The target is a DHHA1 domain-containing protein from Candidatus Saccharibacteria.

Target sequence: MWRLVALLETYPDGKLTARLRGNLPIADTVAGYFGGGGHPYAAGFRVYESYDEIVRELVTATDQALQEAEQG

Starting nanobody binder, numbered sequentially along the chain: EVQLVESGGGVVQPGGSLRLSCVASRIIVSENNMAWYRQTPGNQRDWLATINSAGLTLYADSVKGRFTVSRDNAKNTVYLQMNSLRPEDTALYYCRDLTTNYWGQGTLVTVSS

Modelled complex:
């Protein structure tokens, strides 16, 4: 069962952009941990982090956002 | 130019605590995404914790429950409170502004019995 899908783009200057989509209303919450935002089912962010860093951080952020959604 | 200056590192026994500080200039920490990383010899810098502009915090699994990131906006400073320290926490600790991509020079933490 997928809950959140992220499309990651990296740039030569070290910037990474992420576009998030999901079947639960957590995309804006997850994006918010990285200074971004959007719609609950579609959101995004931009940071100066590597692909590998962001993948690990996204797993953690998604778990946290799901825990918060289950409590709300 | 953005400057980030870490301090508070030192030598501590296992189980001990340290608080690291990161004083920023030419940015406002409460408007930026600020993060802590650490680096051991021969390895890449590892992300530990982030505090974003809204004050929301996120932690790597390896430090969750032991480390706390916070900030003092009046002092333009980000903190990392490190509790229950272990020998594997020995590293050079860096502050990073994720919004502008500036790094501090690091502060060394040694956990040794």
């Amino acid at each position: 069962m997928w809950r959140l899908v992220a499309l990651l783009e990296t740039y030569p200057d070290g910037k990474l952009t992420a576009r998030l989509r999901g079947n639960l209303p957590i995309a804006d919450t997850v994006a918010g941990y990285f200074g971004g935002g959007g719609h609950p089912y579609a959101a995004g962010f931009r940071v100066y982090e590597s692909y590998d860093e962001i993948v690990r951080e996204l797993v953690t952020a998604t778990d946290q956002a799901l825990q918060e959604a289950e409590q709300g | 130019e953005v400057q980030l200056v870490e301090s508070g590192g030192g030598v501590v026994q296992p189980g001990g605590s340290l608080r690291l500080s990161c004083v920023a200039s030419r940015i406002i920490v409460s408007e930026n995404n600020m993060a802590w990383y650490r680096q051991t010899p021969g390895n890449q810098r590892d992300w530990l914790a982030t505090i974003n502009s809204a004050g929301l915090t996120l932690y790597a699994d390896s430090v969750k429950g032991r480390f706390t990131v916070s900030r003092d906006n009046a002092k333009n400073t980000v903190y990392l409170q490190m509790n229950s320290l272990r020998p594997e926490d020995t590293a050079l600790y860096y502050c990073r502004d994720l919004t502008t991509n500036y790094w501090g020079q690091g502060t060394l933490v040694t956990v040794s019995s």

All structures and binding outcomes here are computed rather than measured.

## Variant 1: all three CDRs

Q: Is the nanobody with Asn32Tyr + Thr50Ile + Leu98Arg predicted to be the better binder?

A: Yes, predicted better than the start, and it becomes the current lead. In CDR3, Arg98 keeps leucine's backbone hydrogen bond with target Tyr48, touches target Val47 and adds salt bridges to target Glu49 and Glu57. Ile50 only grazes the target and Tyr32 makes no steady contact, so charge pairing is the likeliest cause, though it is not isolated.

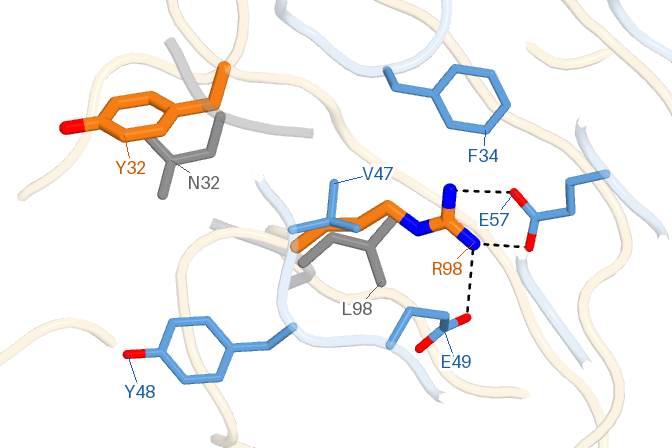
Leu98Arg and Asn32Tyr, with old side chains gray, new ones orange, and target residues including Tyr48, Glu49 and Glu57 blue. Here and below, any dashes link polar atoms that lie close in one sampled model; the discussion ignores those that don't recur across predictions.

## Variant 2: CDR2

Q: Does Ser53Pro + Ala54Ser disrupt association with the target?

A: No, predicted association is essentially unaffected, and the current lead stays. Neither position holds a steady contact before or after. New packing by binder Ile50 and Arg96 brings no clear benefit.

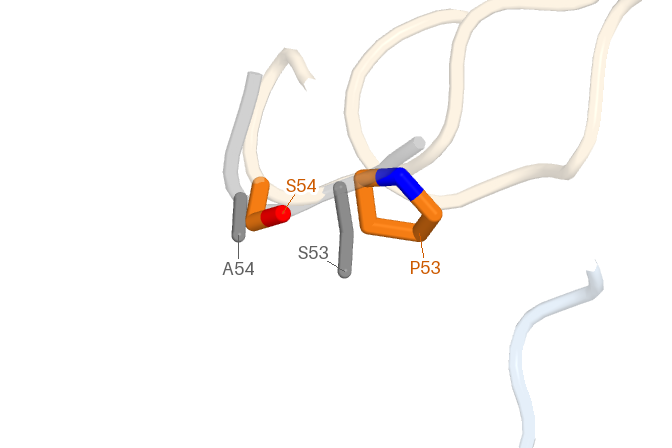
Ser53Pro and Ala54Ser, with no target residue close enough to draw.

## Variant 3: CDR2 and CDR3

Q: Does Asn52Phe + Arg98Tyr + Asn101Val raise, lower or preserve binding?

A: It sharply lowers predicted binding. In the current lead, Asn52 hydrogen-bonds to the backbone of target Gly32, Arg98 pairs with target glutamates, and Asn101 rests on target Tyr48. The replacements sacrifice polar groups and charge, which may matter, but the variant cannot be placed reliably on the target.

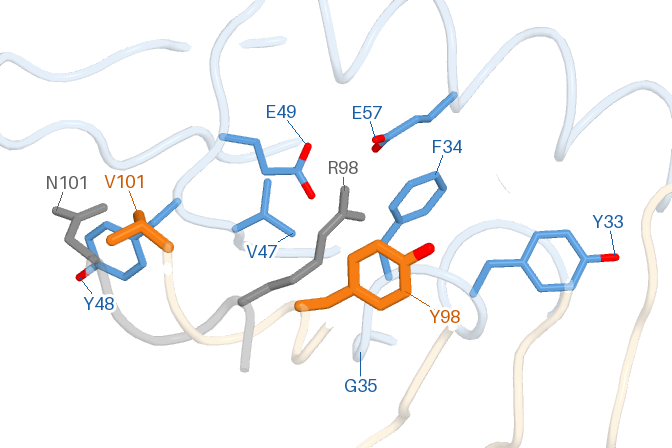
Arg98Tyr and Asn101Val, with target Tyr48, Glu49 and Glu57.

## Variant 4: CDR2

Q: How would you describe the impact of Ala54Ser on binding?

A: Negligible, the prediction suggests, so it is not kept. Neither residue steadily touches the target, which probably leaves the added hydroxyl without a partner.

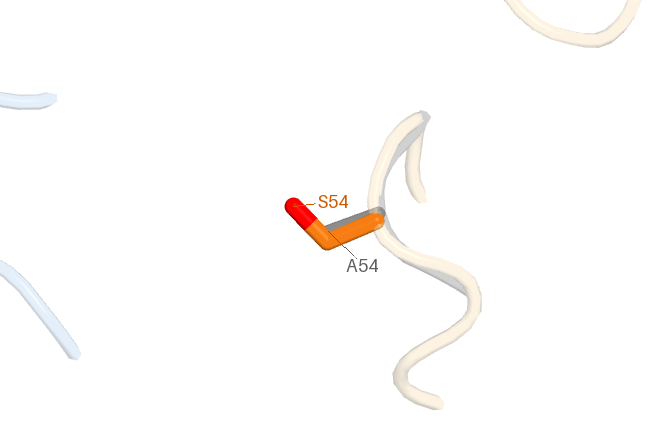
Ala54Ser, with no target residue in drawing range.

## Variant 5: CDR2

Q: Which tag fits Leu58Val: better, worse or tie?

A: Worse, as computed. Binder Leu58 lies against target helix residues Tyr33, Thr60, Ala61 and Gln64. Shorter valine may fail to reach that patch in this design, though its position is uncertain.

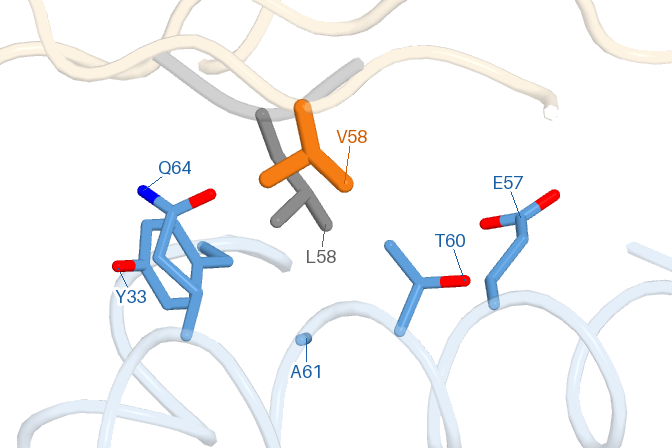
Leu58Val, with target Tyr33, Thr60, Ala61 and Gln64.

## Variant 6: CDR1 and CDR2

Q: Is Asn33Thr + Thr57Ile + Leu58Tyr predicted to bind better?

A: No, predicted far worse. Binder Asn33 hydrogen-bonds to the target backbone at Tyr33 and Phe34, and the backbone of binder Thr57 bonds to target Gln64. Threonine may lack asparagine's reach, and tyrosine may crowd leucine's patch, but no dependable pose confirms either idea.

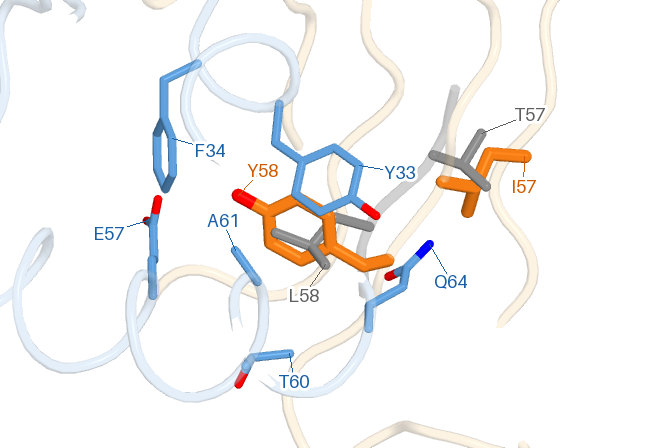
Leu58Tyr and Thr57Ile, with target Tyr33, Thr60 and Gln64.

## Variant 7: CDR2

Q: Does Ser53Pro + Leu56Pro disrupt association?

A: No, association is predicted to improve, and this becomes the current lead. Pro56 meets target Tyr33 as leucine did, while position 53 still lacks a steady contact. Binder Asn52 gains a hydrogen bond to the backbone of target Tyr33 and packing against target Phe34, though binder Asn33 loses its bond to the latter. Proline restricts the backbone, so the gain may come from loop shape.

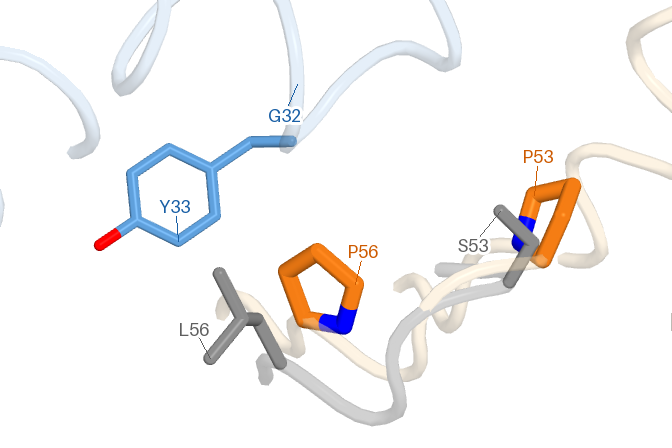
Leu56Pro and Ser53Pro, with target Gly32 and Tyr33.

## Variant 8: CDR2

Q: Does Ile50Thr + Thr57Ile + Leu58Val raise, lower or preserve binding?

A: It raises predicted binding and becomes the current lead, in a shifted pose. Position 50 trades packing against target Tyr33 for a hydrogen bond to target Glu57, which binder Asn52 now bonds to as well. Ile57 loses the backbone bond to target Gln64, and Val58 settles on target Glu57 and Thr60. Leu58Val alone fares worse in variant 5, so its effect appears to depend on its neighbors.

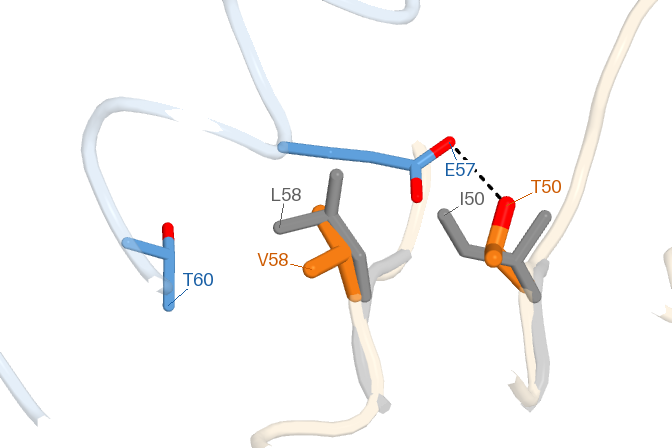
Leu58Val and Ile50Thr by target Glu57 and Thr60, with the old binder overlaid on the new pose.

## Variant 9: CDR2

Q: What is the impact of Pro56Ala on binding?

A: Strongly negative, by prediction. In the current lead, Pro56 now nestles among target Tyr33, Thr60, Ala61 and Gln64. Alanine keeps only the tyrosine contact and the pose shifts, suggesting that proline's ring both fills this site and steadies the loop.

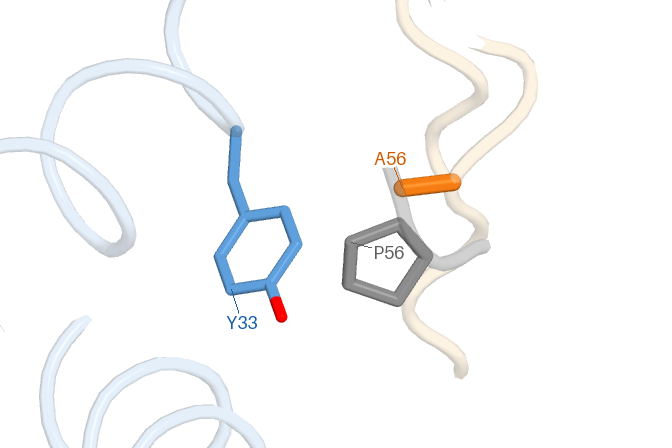
Pro56Ala by target Tyr33, with the old binder overlaid on the new pose.

## Variant 10: CDR2

Q: Is Pro56Asp better, worse or a tie?

A: Far worse, as modelled. The binder shifts, and Asp56 touches only target Tyr33. A carboxylate is costly to strip of water and probably suits this site less than proline's nonpolar ring.

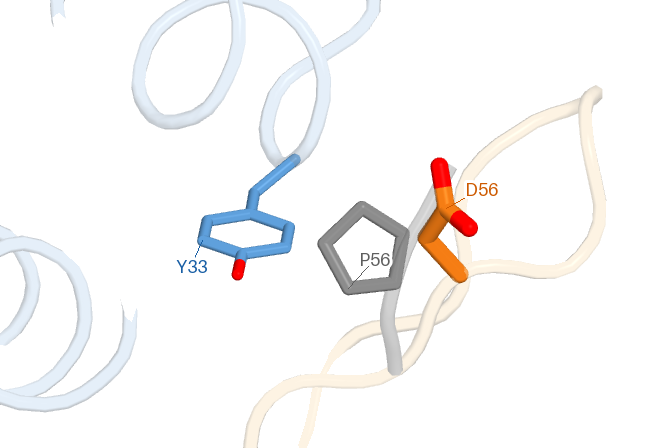
Pro56Asp by target Tyr33, with the old binder overlaid on the new pose.

## Variant 11: CDR2 and CDR3

Q: Is Gly55Asp + Val58Leu + Arg98His predicted to be the better binder?

A: No, predicted far worse, with no trustworthy pose. Histidine is shorter than arginine and mostly neutral, so it is unlikely to sustain the salt bridges to target Glu49 and Glu57. Adding charge where Gly55 skims the target, or bulk where Val58 meets its helix, could also contribute.

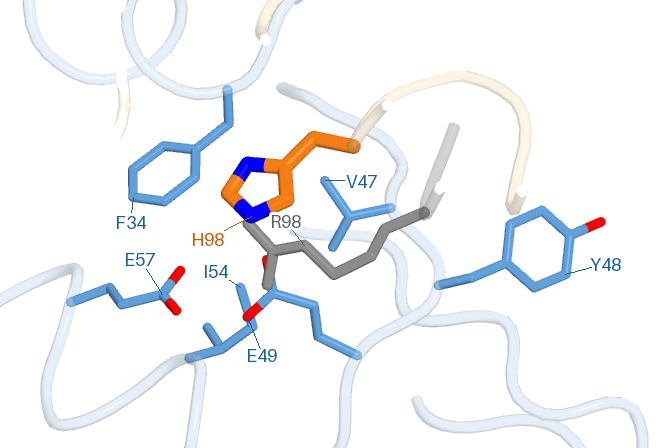
Arg98His, with target Tyr48, Glu49 and Glu57.

## Variant 12: CDR2 and CDR3

Q: Does Pro53Ile + Pro56Ser + Thr100Val disrupt association?

A: Yes, severe disruption is predicted, and the pose moves. Ile53 loses proline's contact with target Phe34, and Ser56 merely brushes target Tyr33. Position 100 hardly reaches target Tyr48 either way, making the lost prolines the likelier cause.

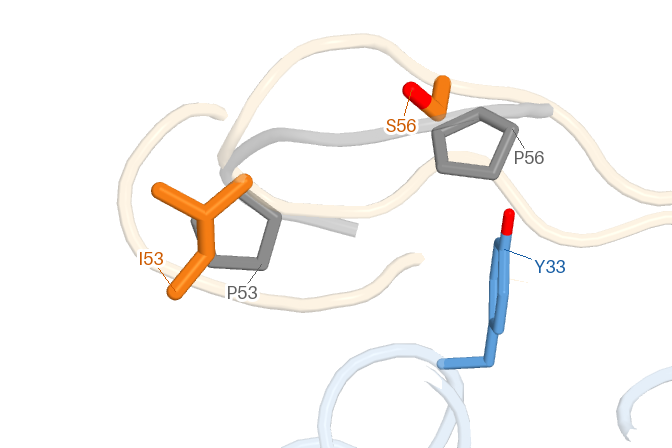
Pro56Ser and Pro53Ile with target Tyr33, the old binder overlaid on the new pose.

## Variant 13: CDR2

Q: Does Pro56Tyr raise, lower or preserve binding?

A: It greatly lowers predicted binding. Tyrosine frees the backbone and may be too large for proline's site between target Tyr33 and Gln64. Its own contacts are unknown, since no convincing pose emerges.

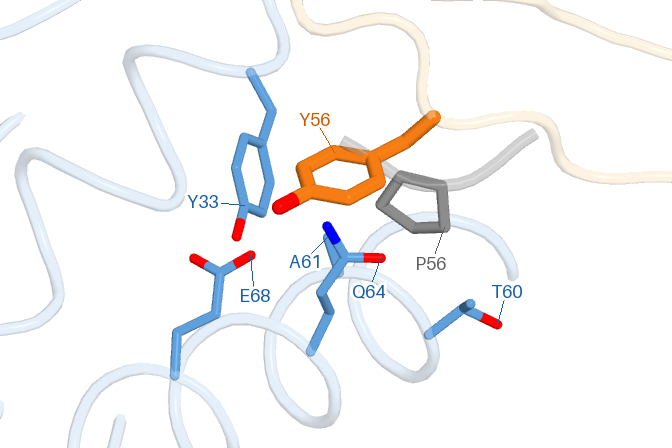
Pro56Tyr laid onto the earlier pose, with target Tyr33, Thr60, Ala61 and Gln64.

## Variant 14: CDR1 and CDR2

Q: How would you describe the impact of Tyr32Ser + Asn52Leu + Pro56Leu?

A: Strongly negative, as computed. Leu56 touches the same target residues as proline, and position 32 still has no steady contact. Leu52, however, cannot make asparagine's hydrogen bond to target Glu57, and binder Asn33 and Ala54 lose their bonds to the target backbone. Packing alone seems insufficient.

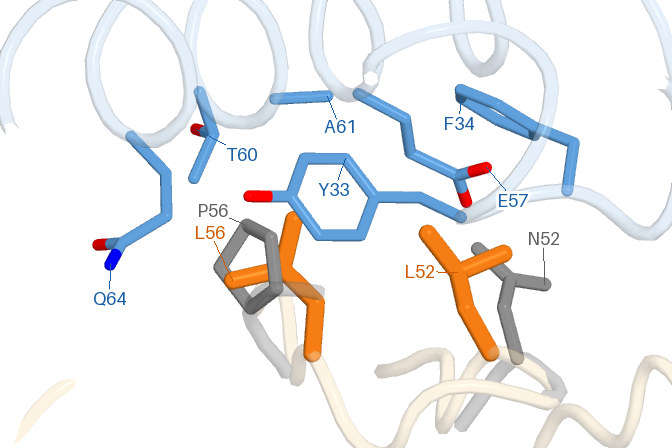
Pro56Leu and Asn52Leu, with target Tyr33, Phe34, Glu57 and Gln64.

## Variant 15: all three CDRs

Q: Which tag fits Asn33Ser + Pro56Leu + Arg98Val: better, worse or tie?

A: Predicted far worse. The mutations remove the amide that bonds to the backbone of target Phe34, the ring against target Tyr33, and the charge paired with target Glu49 and Glu57. Any could matter, and the new arrangement is too uncertain to interpret.

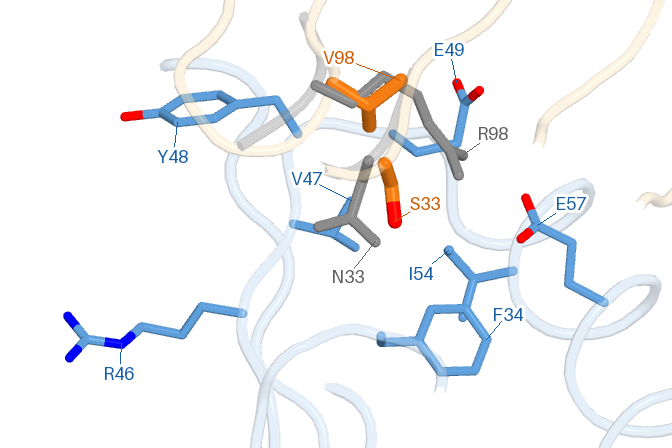
Arg98Val and Asn33Ser laid onto the earlier pose, with target Phe34, Glu49 and Glu57.

## Variant 16: CDR2 and CDR3

Q: Is Thr50Lys + Arg96Met + Thr100Asp predicted to bind better?

A: No, predicted worse. Lys50 forms salt bridges with target Glu49, Glu53 and Glu57, and Asp100 pairs with target Arg46. But Met96 gives up arginine's backbone hydrogen bond at target Tyr48 and its salt bridge to target Glu49, while binder Tyr37 and Asn52 also lose hydrogen bonds. The new charge pairs apparently do not repay those losses.

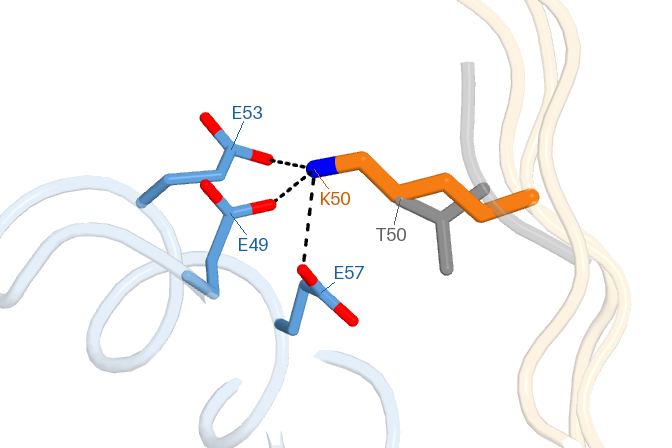
Thr50Lys, with target Glu49, Glu53 and Glu57.

## Variant 17: CDR2

Q: Does Thr50Ala disrupt association?

A: No, it promotes predicted association and becomes the current lead. Alanine drops the hydrogen bond to target Glu57 but still lies against it, and binder framework residue Trp47 regains contact with that glutamate. A small side chain may allow a closer fit in this pose.

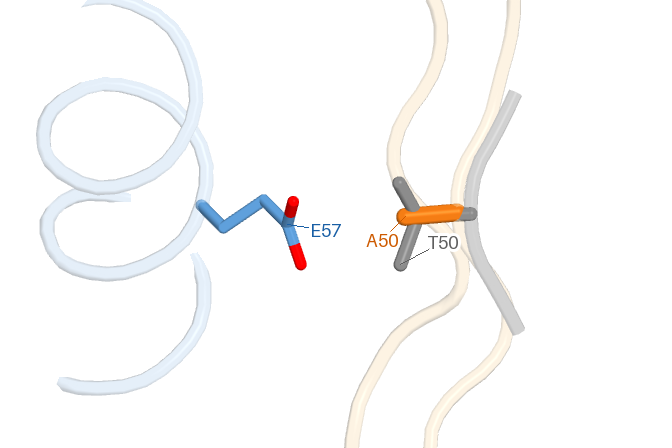
Thr50Ala, with target Glu57.

## Variant 18: CDR2

Q: Does Val58Ala raise, lower or preserve binding?

A: It roughly preserves predicted binding, and the current lead keeps valine. Alanine still touches target Glu57 but no longer target Arg56 or Thr60, so those contacts seem to add little.

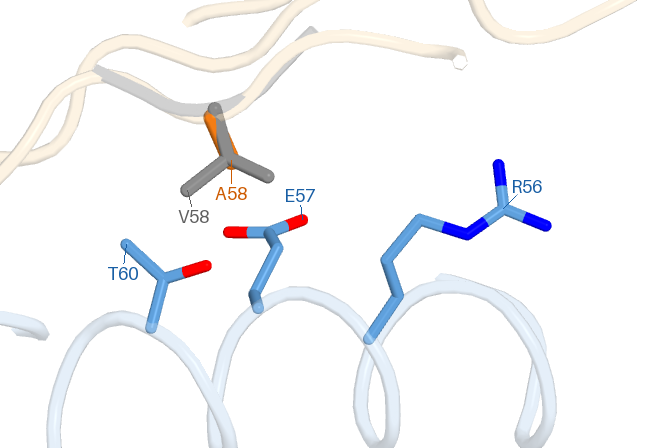
Val58Ala, with target Arg56, Glu57 and Thr60.

## Variant 19: CDR1 and CDR3

Q: What is the impact of Asn33Thr + Arg98Lys + Thr100Asn?

A: Strongly negative, by prediction, with a different pose. Lys98 keeps the salt bridges but loses the backbone bond with target Tyr48 and the packing against target Val47. Thr33 bonds to the target backbone at Gly32 and Gly35 instead of Phe34, and Asn100 has no steady contact. Retaining the charge does not rescue this combination.

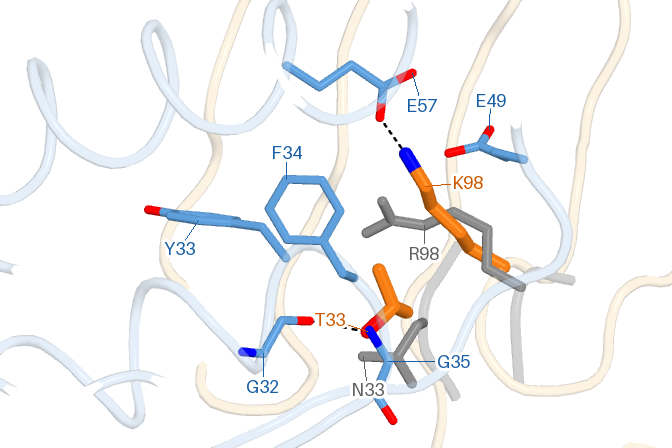
Arg98Lys and Asn33Thr with target Gly32, Gly35, Glu49 and Glu57, the old binder overlaid on the new pose.

## What the predictions favor

The best design is variant 17, predicted to bind far better than the start. It carries Asn32Tyr + Thr50Ala + Ser53Pro + Leu56Pro + Thr57Ile + Leu58Val + Leu98Arg.

Final sequence: EVQLVESGGGVVQPGGSLRLSCVASRIIVSEYNMAWYRQTPGNQRDWLAAINPAGPIVYADSVKGRFTVSRDNAKNTVYLQMNSLRPEDTALYYCRDRTTNYWGQGTLVTVSS

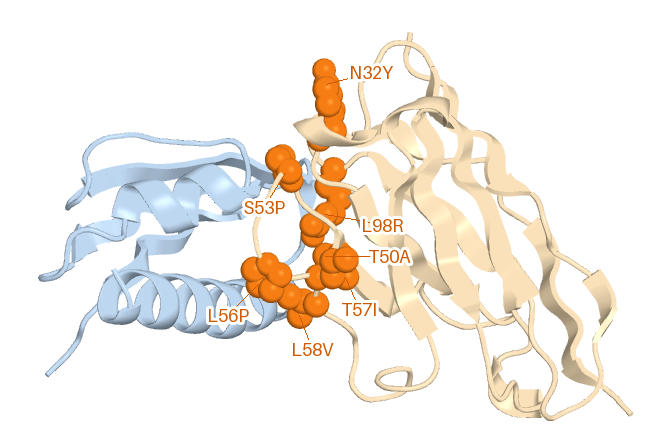
The final complex, with the target pale blue, the binder pale orange and side chains that differ from the start as orange spheres.

In CDR3, the predictions favor arginine at binder positions 96 and 98. Both hydrogen-bond to the target strand's backbone at Tyr48 and pair with target Glu49, and Arg98 also reaches target Glu57. Asparagine is favored at binder positions 33 and 52, bonding to the backbone of target Phe34 and to target Glu57, respectively. These positions change only in combinations, so their individual importance is inferred.

In CDR2, the clearest preference is Pro56, a compact, rigid ring against target Tyr33, Thr60, Ala61 and Gln64. Nearby, binder Pro53 covers target Phe34, and binder Ala54 pairs backbones with target Tyr33. Alanine beats threonine at binder position 50, and valine or alanine serves at 58 in the final pose. From the binder framework, Tyr37 bonds to target Glu49 and Trp47 lies along the target helix.

The predictions argue against replacing binder Pro56 with a smaller, charged or bulky aromatic residue, against combinations that remove the interface arginines or asparagines, and against adding salt bridges at the expense of the existing polar network.